The starting design was an antibody Fv, a pair of heavy and light variable domains, modelled against an Imm33 domain-containing immunity protein from Actinomycetes.

Target sequence: MSQYVEFIPKAGAAMTTHNVLNGAGRIKWMLRVPPKAPADNGWRIFSEIDTSEYLADTNNFEIVDYNELCGMEPALIGIWDLPIGSDLQMVIDEDGKHIFDTPTGRKIPLEEQYIPPQFRQ

Starting design: VH: QVQLVQSGAEVKKPGASVKVSCKASGYTFTNYYMNWVRQAPRQGLEWMGMIDPENGITRYAQKFKDRVTMTRDTSTSTVYMELSSLRSEDTAVYYCARGLGGPSRIGLDYWGQGTLVTVSS VL: DIVMTQTPLSLSVTPGQPASISCRSSESLLGPYYIEKLYWYLHKPGQPPQLLIYLISVRASGVPDRFSGSGSGTDFTLKISRVEAEDVGVYYCMQSLEYPLTFGGGTKVEIK

The two are predicted to dock like this:
Amino acid sequence: MSQYVEFIPKAGAAMTTHNVLNGAGRIKWMLRVPPKAPADNGWRIFSEIDTSEYLADTNNFEIVDYNELCGMEPALIGIWDLPIGSDLQMVIDEDGKHIFDTPTGRKIPLEEQYIPPQFRQ
Amino acid sequence: QVQLVQSGAEVKKPGASVKVSCKASGYTFTNYYMNWVRQAPRQGLEWMGMIDPENGITRYAQKFKDRVTMTRDTSTSTVYMELSSLRSEDTAVYYCARGLGGPSRIGLDYWGQGTLVTVSS
Amino acid sequence: DIVMTQTPLSLSVTPGQPASISCRSSESLLGPYYIEKLYWYLHKPGQPPQLLIYLISVRASGVPDRFSGSGSGTDFTLKISRVEAEDVGVYYCMQSLEYPLTFGGGTKVEIK
Repeated sequence: MSQYVEFIPKAGAAMTTHNVLNGAGRIKWMLRVPPKAPADNGWRIFSEIDTSEYLADTNNFEIVDYNELCGMEPALIGIWDLPIGSDLQMVIDEDGKHIFDTPTGRKIPLEEQYIPPQFRQ
Repeated sequence: QVQLVQSGAEVKKPGASVKVSCKASGYTFTNYYMNWVRQAPRQGLEWMGMIDPENGITRYAQKFKDRVTMTRDTSTSTVYMELSSLRSEDTAVYYCARGLGGPSRIGLDYWGQGTLVTVSS
Repeated sequence: DIVMTQTPLSLSVTPGQPASISCRSSESLLGPYYIEKLYWYLHKPGQPPQLLIYLISVRASGVPDRFSGSGSGTDFTLKISRVEAEDVGVYYCMQSLEYPLTFGGGTKVEIK
């Protein structure tokens, strides 16, 4: 994105991959783990092309401001406050981008998704 | 509702082979790895291997590598585990268990009912 | 292979009393992106194993809050704050950091 937008107050940082940040792979997998530091929001964001071997190579590791990721992929705004342990997939079809709970295959409905304070009216 | 339904109990002689089936329903079959875990009498749980149903690629525990073959049939959403050159120590309950590849970490979340294989001389 | 060692081998617990199970891995389970792939399963008689805890401390869906997991690195603990009759069975830790997936030897929990 060409400019920073703060969608989420105090959202902190997530961990992601070089493939996500350079656009080589589309964001596909979103996992929320227990945070390891005060600034860590627990989100781990992976691209559809990130193999187990790629993820094991620490040179591919990236720390990023969560609002910056949201500017790159707005679907990440809606998942913001889903609980630690969330294991999600983004699926794109003719109707748009959808978030699915990986273990159950359930679509996360819009009413369960986070709405930034400036859009709550 | 995720379901994994296995084939029925088998009685085999040493040196024979057994092929256990695991039919999946209630989710997109090709999006999840399928694992096989066994438990011999008075023993713990032992992972045997897994198959990616999307492409048929397998990974086997070294102990079983020369004797196990895992396959799948995407048209029936079924995985198979065949264990050859059976020995009495292969007497066990064999479970299929759903798991995810890639960055997912939910583990083996849904298990089949188990298939008792008895190898007696 | 990562060896998972559980202690104790068995517990006999008065109903309503706490239980604590230890699991130790031969290698750190702290994976890339600070994902610790440590799991707890309960294997009740006559049933397949049931996932209780993943990511060390996150309860699986439907698991009562009397179950809690903790630990880091190589040392992990499952606690049951008040053991109930339906908690009887064998508890296993498991790791999925590396293949092969490996389980601890199990801890049998029974009621006095």

All structures and binding effects described here were computed, not measured. Residues are numbered sequentially along each chain, not by an antibody scheme, and the binder's are marked heavy or light.

CDR-L1 lay across the target's strands and a helix. Light Tyr33 rested against target Thr17, Phe46, Leu55 and Phe61, flanked by contacts from light Pro32, Tyr34 and Ile35, while light Glu36 formed a salt bridge with target Lys36. CDR-L2 met nearby target loops. From CDR-H3, heavy Pro103 lay on a hydrophobic patch, and heavy Arg98 and Ser104 supplied hydrogen bonds. Each mutant was compared with its parent, the best design up to that point.

## Mutant 1: light Tyr33Trp

When light Tyr33Trp was introduced, the predicted complex with the target was weaker. Besides fitting its ring among target Thr17, Phe46, Leu55 and Phe61, the tyrosine had made a backbone hydrogen bond to target Arg44. The mutant could not be placed reliably, but the larger indole may have crowded this site. The starting design remained the parent.

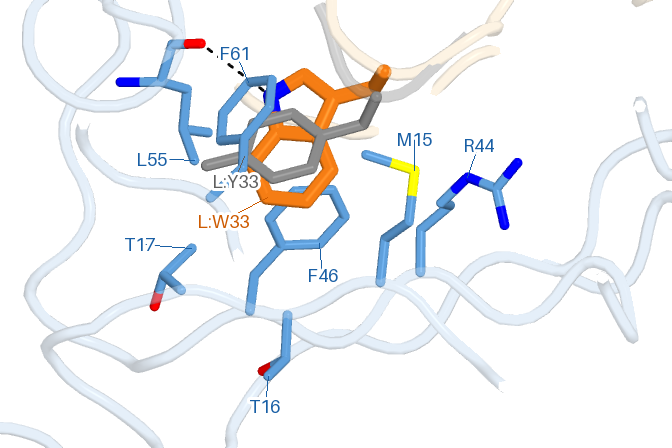
Light Tyr33Trp is shown with the old side chain in gray, the new one in orange, and target residues including Thr17, Phe46 and Phe61 in blue. Only one of the repeated predictions is pictured each time, with dashes for its possible hydrogen bonds; the text goes by what most predictions agree on, which may be fewer bonds.

## Mutant 2: heavy Pro103Ala

Consider heavy Pro103Ala, which worsened predicted binding and was dropped. This CDR-H3 proline had lain against target Trp29, Phe46 and Leu55, whereas the alanine's position was uncertain. Alanine offers less nonpolar surface and restrains the backbone less, and either could have mattered.

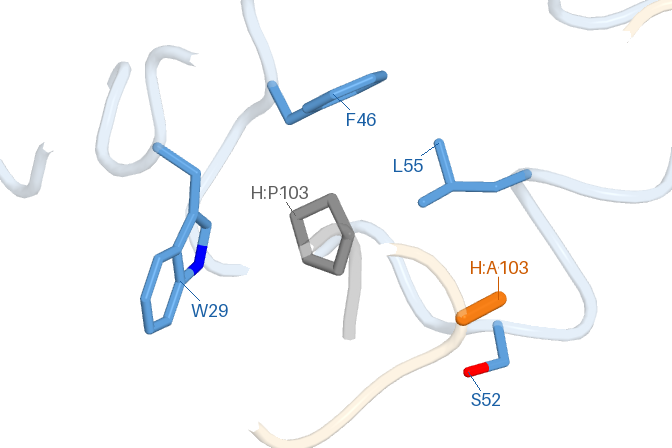
Heavy Pro103Ala is laid onto the parent's pose beside target Trp29, Phe46 and Leu55.

## Mutant 3: heavy Arg98Thr/light Pro32Ile

Introducing heavy Arg98Thr/light Pro32Ile gave a decline in computed binding, so the parent stood. Heavy Arg98 had hydrogen-bonded to the backbone of target Pro103, and light Pro32 had touched Leu55 and Ala56 in the target's helix. No dependable structure emerged. Threonine was probably too short to keep the bond, but the two mutations' effects could not be separated.

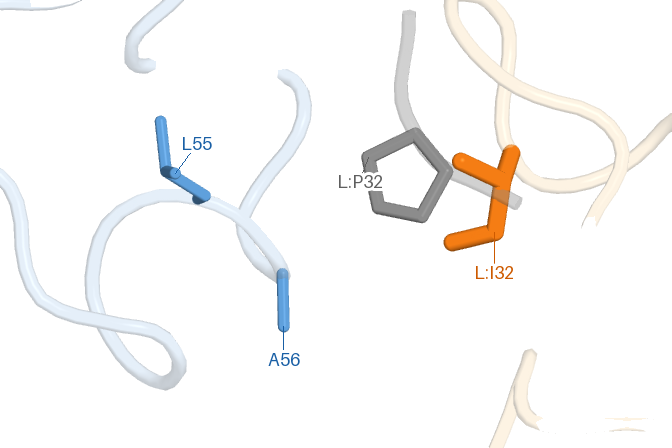
Light Pro32Ile is shown with target Leu55 and Ala56.

## Mutant 4: heavy Ser104Lys

With heavy Ser104Lys in place, the modelled complex was weaker, and the serine was kept. Its hydroxyl had hydrogen-bonded to target Asp87. Lysine might seem a natural partner for aspartate, yet the mutant found no well-defined position. Perhaps a long side chain could not fit where a short one already reached.

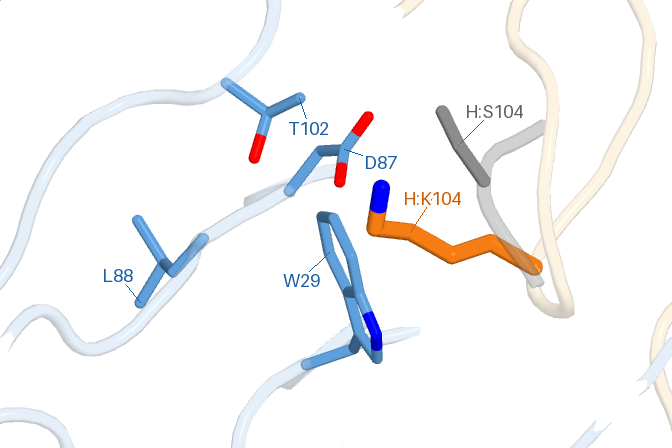
Heavy Ser104Lys is shown with target Trp29, Asp87 and Thr102.

## Mutant 5: light Tyr33Phe/Tyr34Gly

Take light Tyr33Phe/Tyr34Gly, which lowered predicted affinity and was set aside. The first mutation removed a hydroxyl from the ring facing target Phe46 and Phe61. The second removed the whole side chain that had rested on target Met15 and Lys36, and may have loosened CDR-L1. The bound geometry was uncertain, and this mutant alone could not assign the loss.

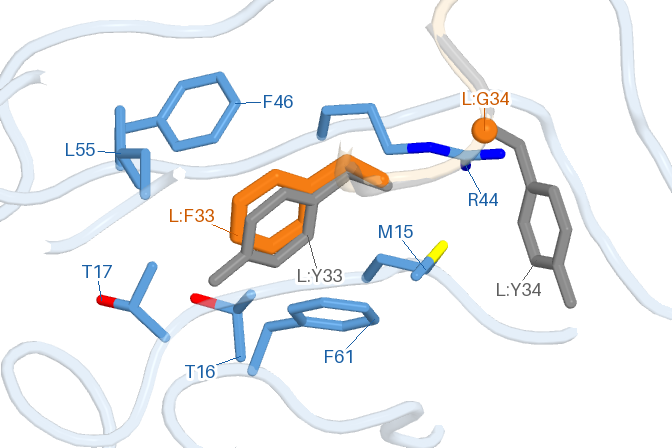
Light Tyr33Phe/Tyr34Gly is shown with target Met15, Arg44, Phe46 and Phe61.

## Mutant 6: heavy Tyr32Thr/light Tyr34Thr

Putting in heavy Tyr32Thr/light Tyr34Thr brought a fall in expected binding, and neither was kept. Heavy Tyr32, in CDR-H1, had leaned on target Thr102 and hydrogen-bonded to its backbone, while light Tyr34 had covered target Met15 and Lys36. The new contacts could not be established, but threonine plausibly lacked the reach at one or both sites.

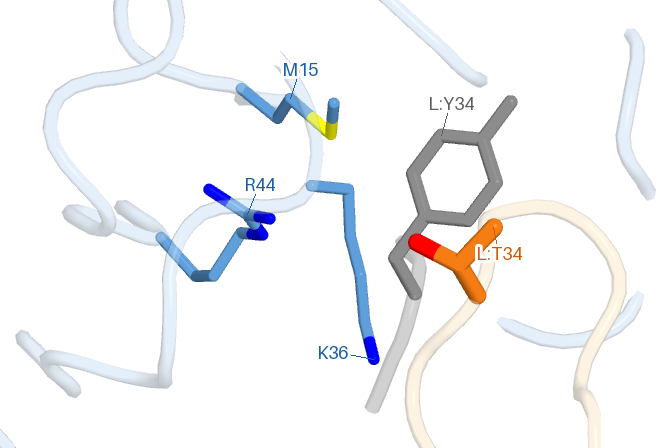
Light Tyr34Thr is laid onto the parent's pose beside target Met15, Lys36 and Arg44.

## Mutant 7: heavy Pro103Asn

When heavy Pro103Asn was introduced, the complex was predicted to be weaker, so proline stayed. The mutant lacked a trustworthy placement. A polar amide would be a poor match for target Trp29, Phe46 and Leu55, since burying it sheds water with few hydrogen bonds in return.

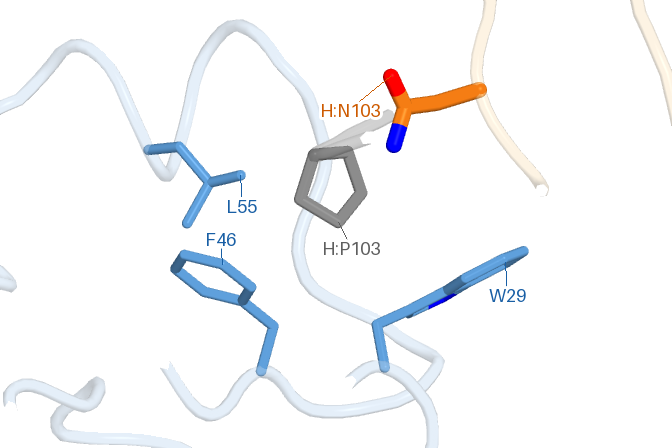
Heavy Pro103Asn is laid onto the parent's pose beside target Trp29, Phe46 and Leu55.

## Mutant 8: heavy Pro103Phe

Consider heavy Pro103Phe, which worsened modelled binding and was discarded. An aromatic ring might have suited target Trp29 and Phe46, but no clear arrangement resulted. Since small, polar and large nonpolar replacements had all lost, proline's compact shape or backbone restraint probably mattered more than hydrophobicity alone.

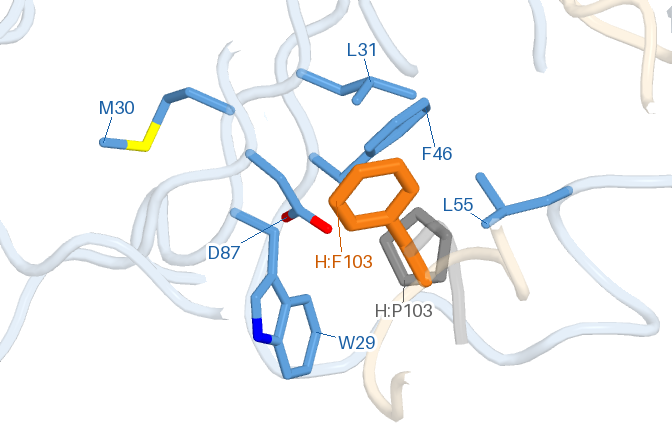
Heavy Pro103Phe is shown with target Trp29, Leu31, Phe46 and Leu55.

## Mutant 9: light Leu30Tyr/Ile35Trp

Introducing light Leu30Tyr/Ile35Trp produced a decline in predicted binding, leaving the parent unchanged. Light Leu30 had only grazed target Lys36, whereas light Ile35 had sat against target Leu31 and Arg44. Crowding by tryptophan was a plausible cause, though the mutant's structure was uncertain and neither mutation was tried alone.

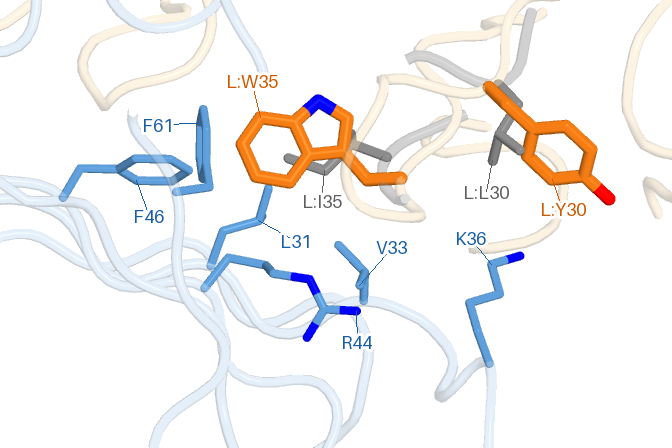
Light Leu30Tyr/Ile35Trp is shown with target Leu31, Val33, Lys36 and Arg44.

## Mutant 10: light Tyr33Phe

When light Tyr33Phe was introduced alone, the predicted complex was far tighter, and this mutant became the parent. Phenylalanine kept the tyrosine's contacts, including the backbone hydrogen bond, and added packing against target Met15, Thr16 and Arg44. Elsewhere, light Leu55 gained contact with target Pro34.

Losing the hydroxyl may have let the ring settle better into this largely nonpolar site, at least in this background. The result also pointed to light Tyr34Gly as the costly half of mutant 5.

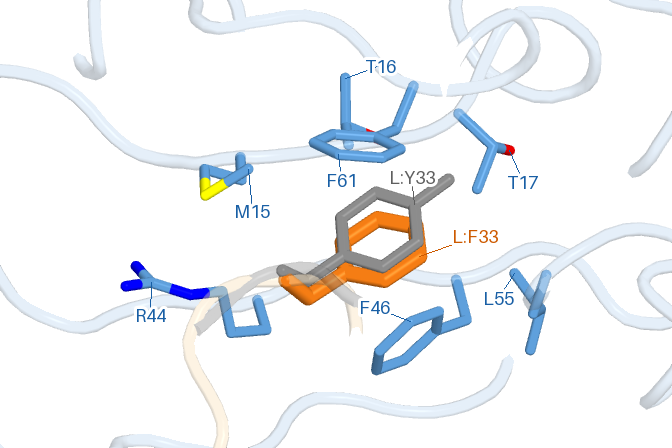
Light Tyr33Phe is shown with target Met15, Thr16, Arg44, Phe46 and Phe61.

## Mutant 11: heavy Arg98Gly

Take heavy Arg98Gly, which greatly worsened computed binding and was not carried forward. Glycine had no side chain to offer the backbone of target Pro103, and the mutant could not be positioned with confidence. Both the missing hydrogen bond and a more flexible base for CDR-H3 could have contributed.

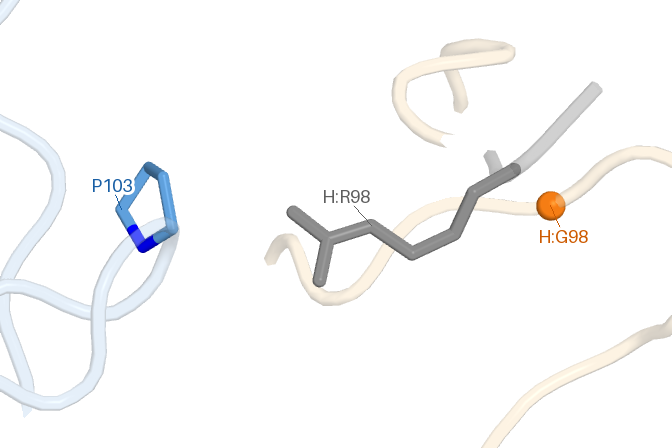
Heavy Arg98Gly is shown with target Pro103.

## Mutant 12: heavy Ile106Tyr

Introducing heavy Ile106Tyr gave a steep decline in predicted binding, so the parent stood. The isoleucine, which touched target Pro103 at the start, lay against target Asp87 in this parent. Tyrosine's contacts were unresolved, but its long, rigid ring may have been too bulky there.

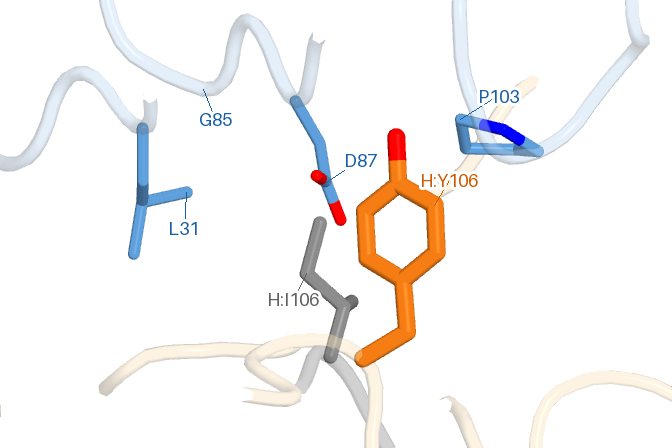
Heavy Ile106Tyr is shown with target Leu31, Gly85, Asp87 and Pro103.

## Mutant 13: light Leu55Tyr

With light Leu55Tyr in place, the modelled complex was much weaker, and leucine was retained. This CDR-L2 residue had nestled against Val33 and Pro34 in a target loop. The mutant gave no reliable geometry, but those small nonpolar partners probably suited leucine better than a larger ring bearing a hydroxyl.

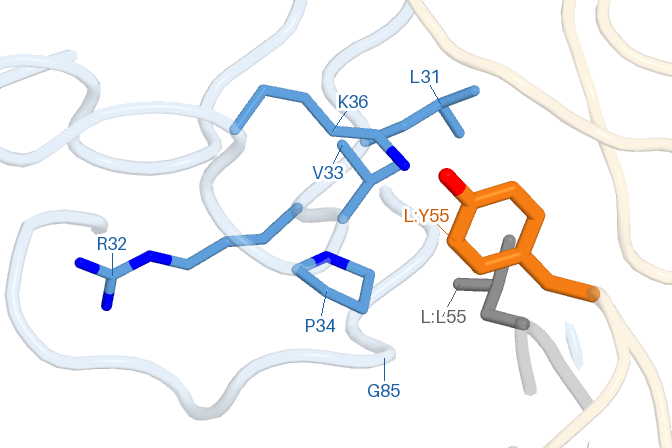
Light Leu55Tyr is shown with target Leu31, Val33, Pro34 and Lys36.

## Mutant 14: heavy Arg98Gly/light Phe33Gln

Consider heavy Arg98Gly/light Phe33Gln, which sharply lowered predicted affinity and was dropped. It removed the arginine that bonded to target Pro103 and swapped the ring beside target Phe46 and Phe61 for an amide, leaving no convincing bound structure. Because heavy Arg98Gly alone had already caused a large loss, the glutamine's own effect remained unknown.

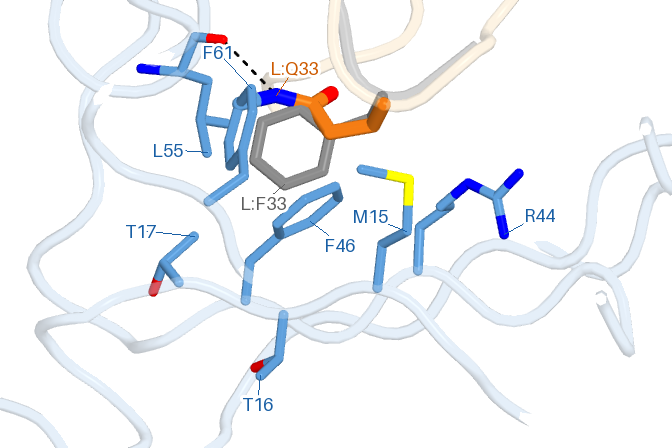
Light Phe33Gln is shown with target Met15, Phe46, Leu55 and Phe61.

## Mutant 15: heavy Gly101Lys

Putting in heavy Gly101Lys brought a large improvement in predicted binding, making this the new parent. The CDR-H3 glycine had made no lasting contact, and the lysine only brushed target Trp29 and Thr102. Light Pro32 also regained contact with target Leu55. These small changes did not explain so large a gain, although an effect on loop shape was possible.

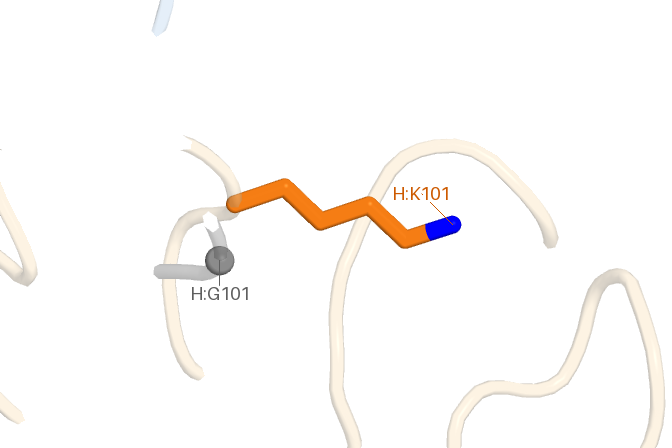
Heavy Gly101Lys is shown with no target residue close enough to be drawn.

## Mutant 16: heavy Ile106Gly/Gly107Arg

When heavy Ile106Gly/Gly107Arg was introduced, the computed complex was tighter, and both mutations joined the parent. Heavy position 106 gave up its packing against target Asp87, while heavy position 107, previously without a stable contact, formed a salt bridge to that aspartate. Pairing the carboxylate with a positive charge probably helped, and glycine may have made room, but neither mutation was isolated.

Nearby packing shifted too. Heavy Pro103 traded target Leu55 for target Leu31, and light Ile35 reached target Phe46. Heavy Ser104 lost its packing with target Leu31, as did light Phe33 with target Arg44.

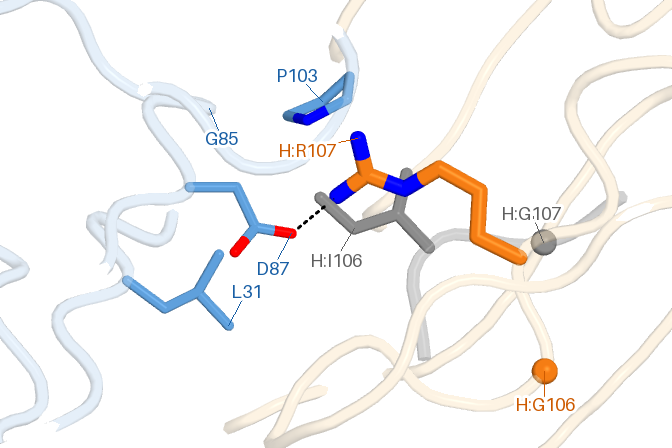
Heavy Ile106Gly/Gly107Arg is shown with target Leu31, Gly85, Asp87 and Pro103.

## Mutant 17: light Phe33Tyr

Consider light Phe33Tyr, which left predicted binding about the same, so the parent kept phenylalanine. Tyrosine lost contact with target Thr16 but preserved the remaining packing and the backbone hydrogen bond to target Arg44. Phenylalanine's earlier advantage therefore seemed to depend on context, and the altered CDR-H3 may have made the hydroxyl easier to accommodate.

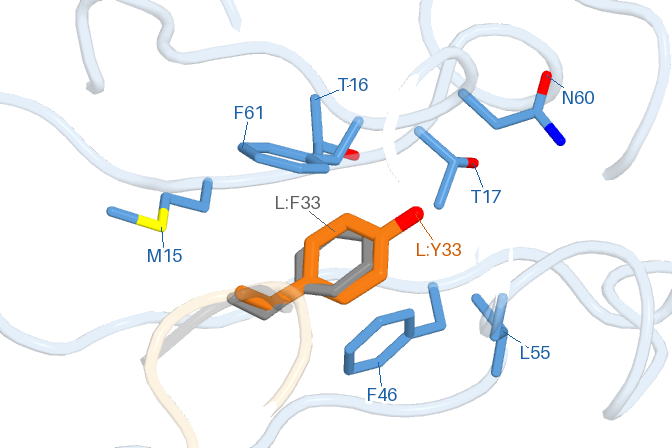
Light Phe33Tyr is shown with target Met15, Thr16, Phe46 and Phe61.

## The resulting design and its interface

The best design overall was mutant 16, carrying light Tyr33Phe and heavy Gly101Lys/Ile106Gly/Gly107Arg. It was predicted to bind far better than the start, with a confidently modelled interface.

Final design: VH: QVQLVQSGAEVKKPGASVKVSCKASGYTFTNYYMNWVRQAPRQGLEWMGMIDPENGITRYAQKFKDRVTMTRDTSTSTVYMELSSLRSEDTAVYYCARGLKGPSRGRLDYWGQGTLVTVSS VL: DIVMTQTPLSLSVTPGQPASISCRSSESLLGPFYIEKLYWYLHKPGQPPQLLIYLISVRASGVPDRFSGSGSGTDFTLKISRVEAEDVGVYYCMQSLEYPLTFGGGTKVEIK

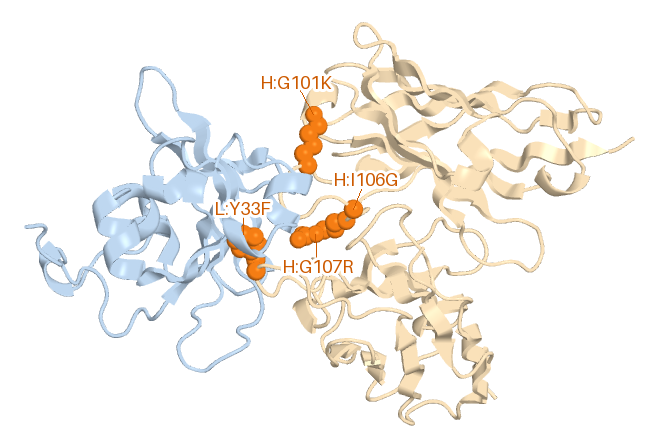
The whole final complex is shown with the target in pale blue, the binder in pale orange, and side chains that differ from the start as orange spheres.

The predictions favored closely fitted side chains over the target's hydrophobic face. Light position 33 suited a six-membered aromatic ring against target Phe46, Leu55 and Phe61, with phenylalanine and tyrosine comparable in the final background. Heavy position 103 suited proline against target Trp29, Leu31 and Phe46. Around them, the favored design kept aromatic light Tyr34 and aliphatic light Ile35 and Leu55.

At the polar sites, the predictions favored heavy Arg98 for the backbone of target Pro103, and small heavy Ser104 together with positive heavy Arg107, beside heavy Gly106, for target Asp87. Heavy Tyr32 and light Tyr54 retained hydrogen bonds to the target backbone, and light Glu36 its salt bridge, though none was tested alone. Lysine was strongly preferred to glycine at heavy position 101, for reasons the contacts left unclear.

The changes the predictions advised against were extra bulk at fitted positions, as with tryptophan at light 33, tyrosine at light 55 or heavy 106, and lysine at heavy 104, along with replacing heavy Pro103 or stripping the side chain from heavy Arg98 or light Tyr34.